# A nanobody against an actinomycete carrier domain

The nanobody covered a largely hydrophobic patch of helices and adjoining loops, with a few polar and charged side chains, on a carrier domain-containing protein from Actinomycetes. All structures were computed, so every effect on binding here is a prediction rather than a measurement.

Target sequence: MSDQPTTAPVTAESIEQALLSFLEERTKTAVPPTQDLFASGLVSSMFAMELVVHLEQHYEVAIVGADLKLDNFRTVRQMTELVLRLRDASAAVGGA

Starting nanobody: EVQLVESGGGLVQAGGSLRLSCVASGIGPLSFAVAWYRQPPGNERDWVATIRPTRTYYADSVKGRFTVSRDNAKNTLYLQMNSLEPEDTATYYCWDFLQDIWGQGTLVTVSS

Predicted structure:
Amino acid sequence: MSDQPTTAPVTAESIEQALLSFLEERTKTAVPPTQDLFASGLVSSMFAMELVVHLEQHYEVAIVGADLKLDNFRTVRQMTELVLRLRDASAAVGGA
Amino acid sequence: EVQLVESGGGLVQAGGSLRLSCVASGIGPLSFAVAWYRQPPGNERDWVATIRPTRTYYADSVKGRFTVSRDNAKNTLYLQMNSLEPEDTATYYCWDFLQDIWGQGTLVTVSS
């Protein structure tokens, strides 16, 4: 049963669905959340750069240092986990 | 095969400077995101600096002292290290984001 509003809060599910839609629009391919985007060839070098910037801008996070590593971007599931972790770290600083 | 080869390491006195280079050899250019890491003796590999098309990023411990740059025509990444401290002693590695590969490392030793 879904009870998320039209302006749903940022959750694992909402991030995952948004990223799946973003990728499907850009690649014209339905992408499973666990599919390796780079090994499959779905994400080009230029698109990978756009993808990193998209996450930073859309979710208002900074992907710096060790967080910018390929394992964090190989799948939609991994990118979702990255965004949640970065938002939790940002909220902790702001809330403390 | 693409390989990353670091060079420029050596022994330097505290307060001194070194410039490290990392050249990509083989087929293909360095990716849009490349970085320097370092591994101090007996410690984990730590992030140092990253260069992306729009900006550069630095670990707090090196801000103001280190500068990362790249020369795409030479397919080379650089790390200019100034005001070196003994804590900067480490093996320095370059890393390419898209290819997810590391170089072999170049040793920097900073004596007091």

Numbering ran sequentially along each chain, not by an antibody scheme. At the start, the binder's F32 in CDR1 lay on target A48, M49 and V52, while R52 and R55 in CDR2 formed salt bridges with target E56. In CDR3, F97 sat among target V52, L68, K69, L70 and F73. Each mutant was made from, and compared with, the best nanobody so far, called the reference.

## CDR1 and CDR2 beside the target's loop

A33→S, in CDR1, was predicted to impair binding severely. The alanine had only grazed target L68, yet with serine the nanobody could not be placed reliably. A hydroxyl may have been costly in these nonpolar surroundings, although so slight a contact hardly explained the size of the effect.

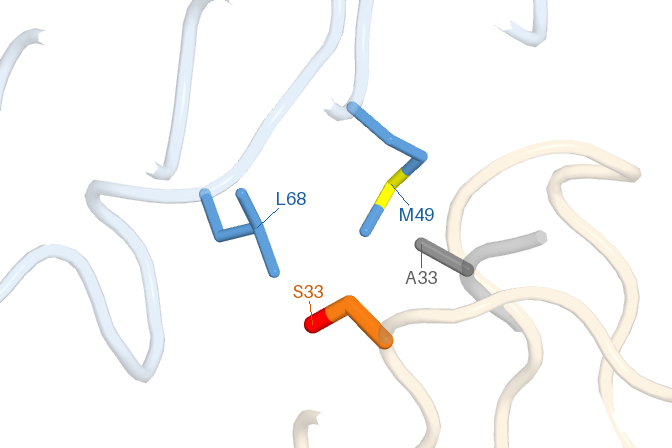
A33→S near target M49 and L68, with the old side chain in gray, the new one in orange and target residues in blue. Throughout, dashed lines are the polar contacts of just the one model drawn; the description keeps to bonds found in a majority of the models.

A33→M + R52→Y was expected to reduce affinity greatly. The CDR2 swap removed the charge that paired with target E56, while methionine put a long side chain where alanine had brushed target L68. No trustworthy complex emerged, and either swap could have been responsible.

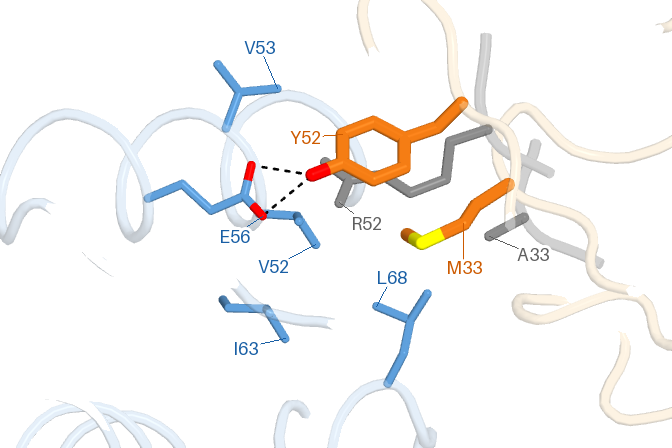
A33→M + R52→Y with target V52, V53, E56, I63 and L68.

With Y57→D, in CDR2, predicted binding was stronger, and this mutant became the reference. Tyrosine and aspartate both rested against target V64, so the aromatic ring appeared dispensable. The contacts did not reveal why aspartate did better.

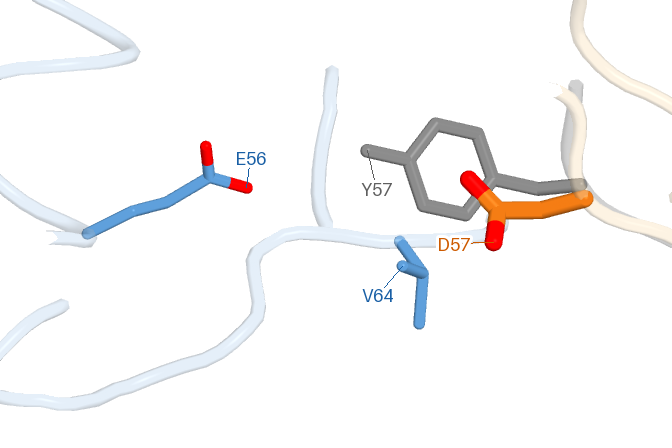
Y57→D beside target E56 and V64.

## The surface around target S45 and M49

A33→I + L98→Y was predicted to improve binding, and both swaps were carried forward. Isoleucine packed against target M49 and L68, apparently filling space that alanine had left open. In CDR3, leucine had lain on target S45, whereas tyrosine spread across target F38, S44, S45 and A48 and hydrogen-bonded to the backbone of V43. A broad ring tipped with a hydroxyl plausibly suited this mix of nonpolar surface and accessible backbone.

Other contacts shifted too. Binder F32 left target A48 for S45 and M46, and binder R52 and D57 lost their packing on target L68 and V64, respectively. Neither swap was tested alone, so the gain belonged to the pair.

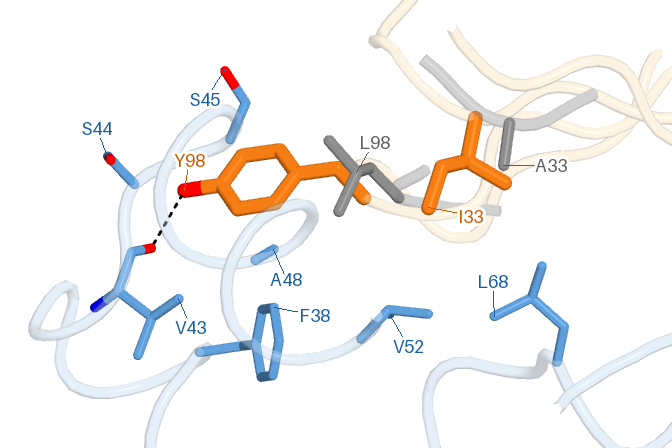
A33→I + L98→Y with target F38, V43, S44, S45, A48, V52 and L68.

P29→S + S31→T, both in CDR1, was expected to enhance affinity and gave the next reference. Position 29 made no lasting contact with the target before or after, but threonine at 31 settled against target S45, which serine had not done. Its extra methyl group may have helped, though losing the proline could also have relaxed the loop.

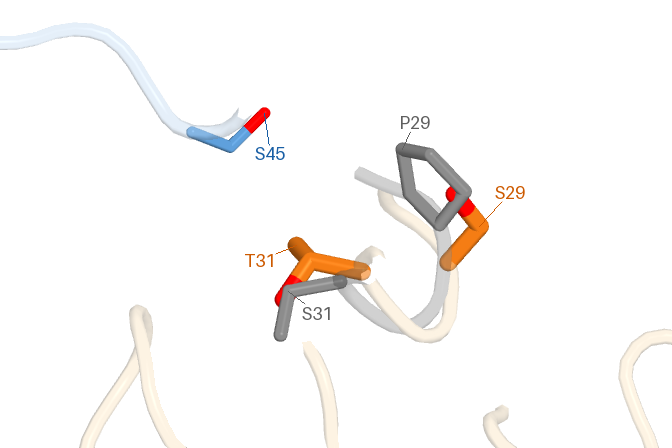
P29→S + S31→T with target S45.

## The hydrophobic center and the residues around it

For F97→M + D100→K, in CDR3, predicted binding was far weaker. The phenyl ring had occupied the hollow lined by target V52, L68, K69, L70 and F73, and the aspartate had leaned on L70. The mutant had no dependable binding mode. Flexible methionine may have been a poor substitute for a flat ring, but its effect could not be separated from the charge reversal.

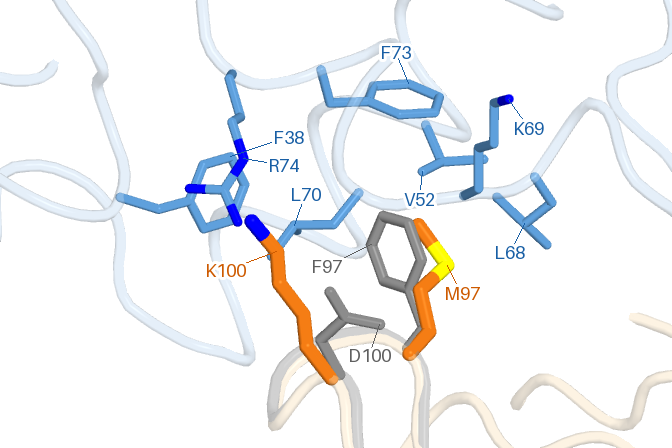
F97→M + D100→K laid onto the reference's pose, among target F38, V52, L68, K69, L70, F73 and R74.

P53→A + F97→W was predicted to impair binding sharply. In CDR2, alanine kept the proline's contact with target M49. Tryptophan retained target V52, L70 and F73, reached F38 and A48, and hydrogen-bonded to the backbone of L68, but no longer packed on L68 or K69. The larger ring may have fitted awkwardly despite its new contacts, or CDR2 may have missed the rigidity of proline.

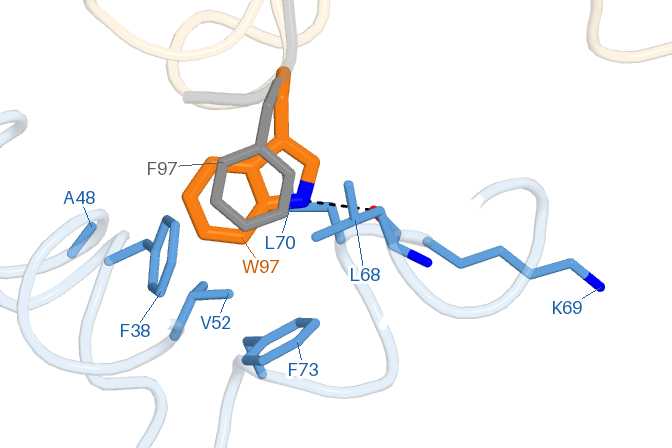
F97→W among target F38, A48, V52, L68, K69, L70 and F73.

V34→L + T54→G left predicted binding essentially unchanged, and the reference stayed. Neither position 34 in CDR1 nor 54 in CDR2 engaged the target consistently, before or after. Binder Y98 picked up packing against target V43, to no evident benefit.

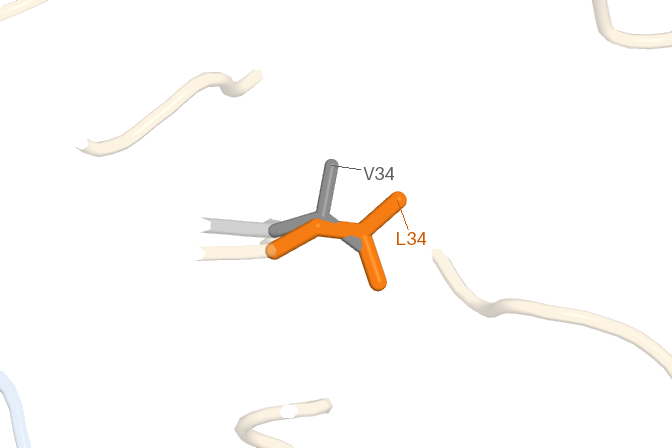
V34→L, with no target residue close enough to draw.

V34→L alone also made no appreciable difference to expected affinity and was not kept. Neither side chain held a contact with the target, consistent with a conservative swap away from the binding surface.

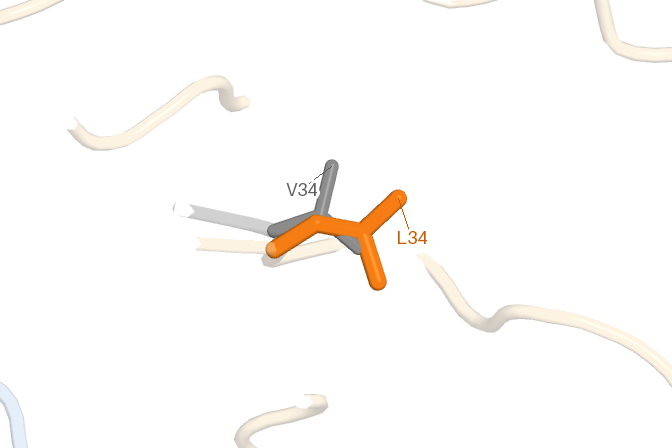
The single swap V34→L, with no target residue within drawing range.

## CDR3 and the flanking CDR1 and CDR2 contacts

P53→R + Y98→V was expected to reduce affinity substantially. Arginine kept the proline's contact with target M49 and added M46. Valine still touched target F38 and S45 but gave up S44, A48 and the hydrogen bond to V43, and binder I33 came away from target L68. Losing the tyrosine's reach seemed the likelier cause, though the proline had gone as well.

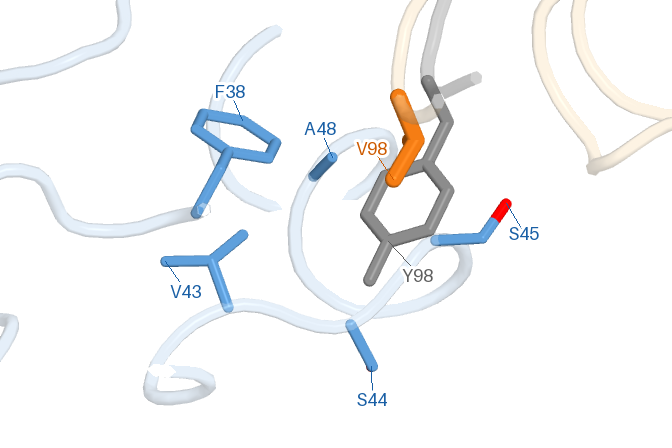
Y98→V facing target F38, V43, S44, S45 and A48.

Predicted binding was much weaker with F97→Y + Y98→D, which yielded no convincing complex. One swap added a hydroxyl to the ring lodged by target V52 and F73. The other replaced the ring lying on target F38 and A48 with a short carboxylate. Either polar group might have paid heavily for shedding water against this surface.

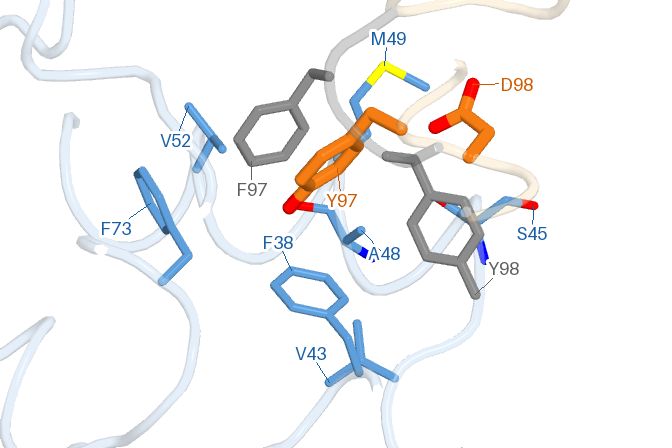
F97→Y + Y98→D with target F38, V43, S45, A48, M49, V52 and F73.

F32→I + R55→K was predicted to impair binding, though less drastically. Isoleucine held on to target M46 and M49 but lost the phenylalanine's contact with S45, and binder P53 slipped off target M49. In the reference, R55 only skimmed target E56 and V64, whereas lysine formed a salt bridge with E56. That ion pair apparently did not make up for the lost packing.

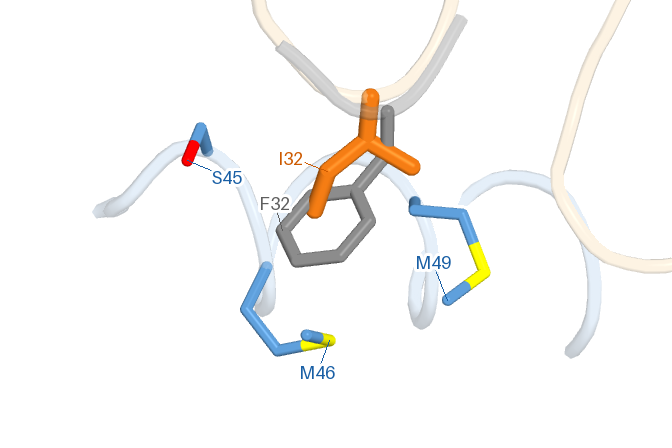
F32→I against target S45, M46 and M49.

D57→F + F97→I was expected to reduce affinity by a wide margin. The aspartate had been in only glancing contact with target V64, while F97 had been surrounded by target side chains. The mutant's position on the target was too uncertain to interpret. Shorter, branched isoleucine may have underfilled the hollow, although the new ring at 57 could have contributed.

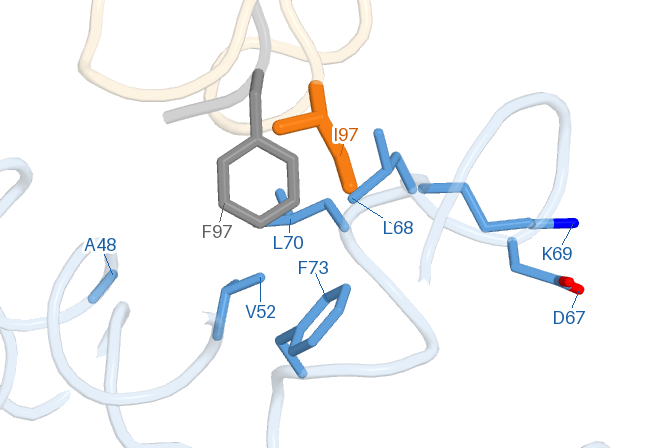
F97→I among target A48, V52, D67, L68, K69, L70 and F73.

With D57→G + Y98→D, predicted binding was again far weaker, and no reliable arrangement was found. Glycine removed a side chain that scarcely met target V64, and may have loosened CDR2. Aspartate at 98 probably mattered more, since it could neither cover the tyrosine's footprint nor be expected to reach the backbone of target V43.

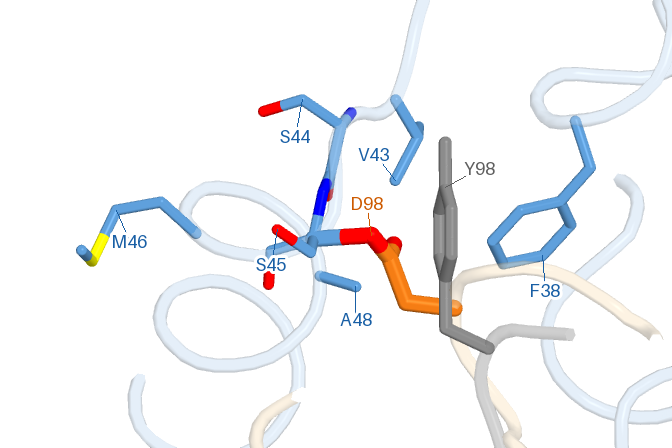
Y98→D near target F38, V43, S44, S45, M46 and A48.

R55→K + D57→A was predicted to leave binding about the same, so the reference stood. Lysine again turned the arginine's marginal contact into a salt bridge with target E56, while alanine lost the aspartate's faint touch on target V64. This edge of the interface seemed tolerant, unless the two effects had canceled.

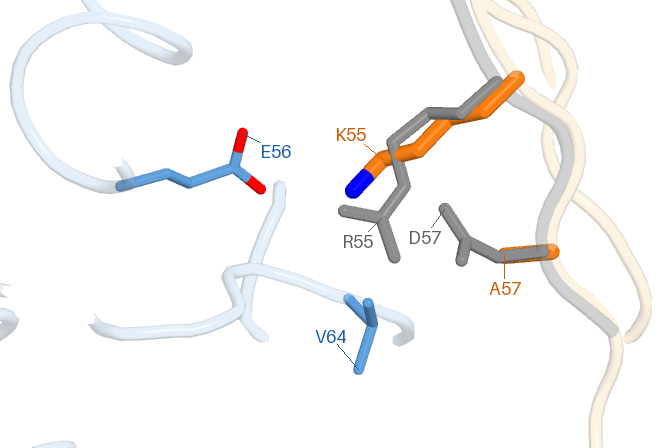
R55→K + D57→A beside target E56 and V64.

T31→I + Y98→H was predicted to impair binding strongly. Isoleucine lost the threonine's contact with target S45. Histidine still lay on target F38, S44 and S45 and hydrogen-bonded to the backbones of V43, S44 and S45, but no longer reached A48. The added hydrogen bonds apparently could not offset poorer packing at one or both positions.

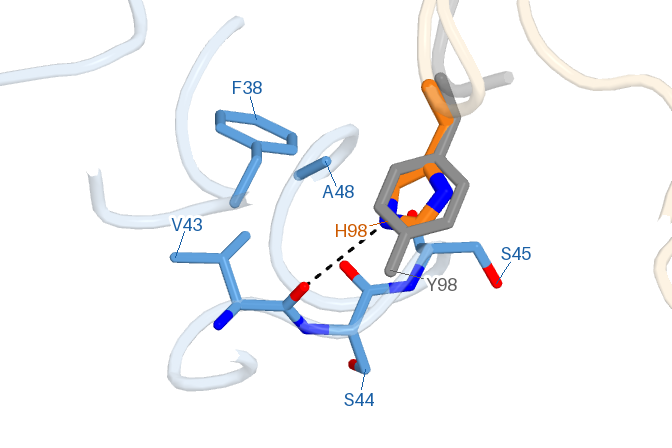
Y98→H with target F38, V43, S44, S45 and A48.

## The whole interface

The best design carried P29→S + S31→T + A33→I + Y57→D + L98→Y. Its interface was modeled with confidence, and its predicted binding was far stronger than that of the starting nanobody.

Final nanobody: EVQLVESGGGLVQAGGSLRLSCVASGIGSLTFIVAWYRQPPGNERDWVATIRPTRTDYADSVKGRFTVSRDNAKNTLYLQMNSLEPEDTATYYCWDFYQDIWGQGTLVTVSS

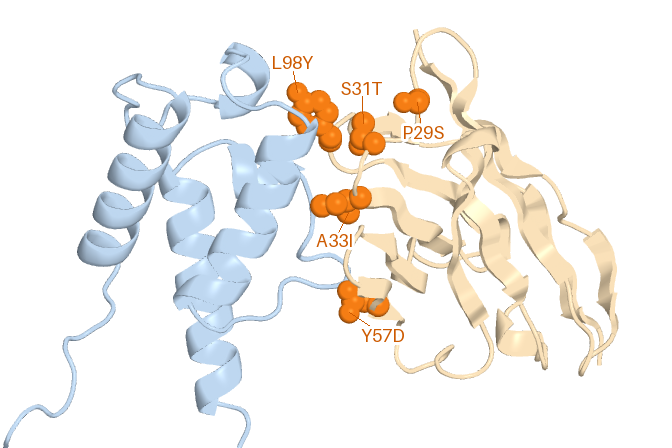
The final complex, with the target in pale blue, the binder in pale orange and side chains that differ from the start as orange spheres.

The predictions favored adjacent aromatic residues in CDR3: phenylalanine at 97 for the hollow around target V52, L68, L70 and F73, and tyrosine at 98 to span target F38 and A48 and bond to the V43 backbone. In CDR1 they favored threonine at 31, phenylalanine at 32 and hydrophobic isoleucine at 33, which together covered target S45, M46, M49 and L68.

Around this core, binder R52 paired with target E56 and P53 lay on target M49, though neither was tested alone. Binder W47, W95 and D100 rested on target G65, K69 and L70, respectively. Positions 34, 54, 55 and 57 appeared more permissive, with aspartate preferred over tyrosine at 57.

The predictions argued against serine at 33 and against replacing F97 or Y98. Every mutant that lost either ring fared much worse, although each also carried a second swap. On this surface, they gave no support to trading close nonpolar packing for extra hydrogen bonds or a salt bridge at the rim.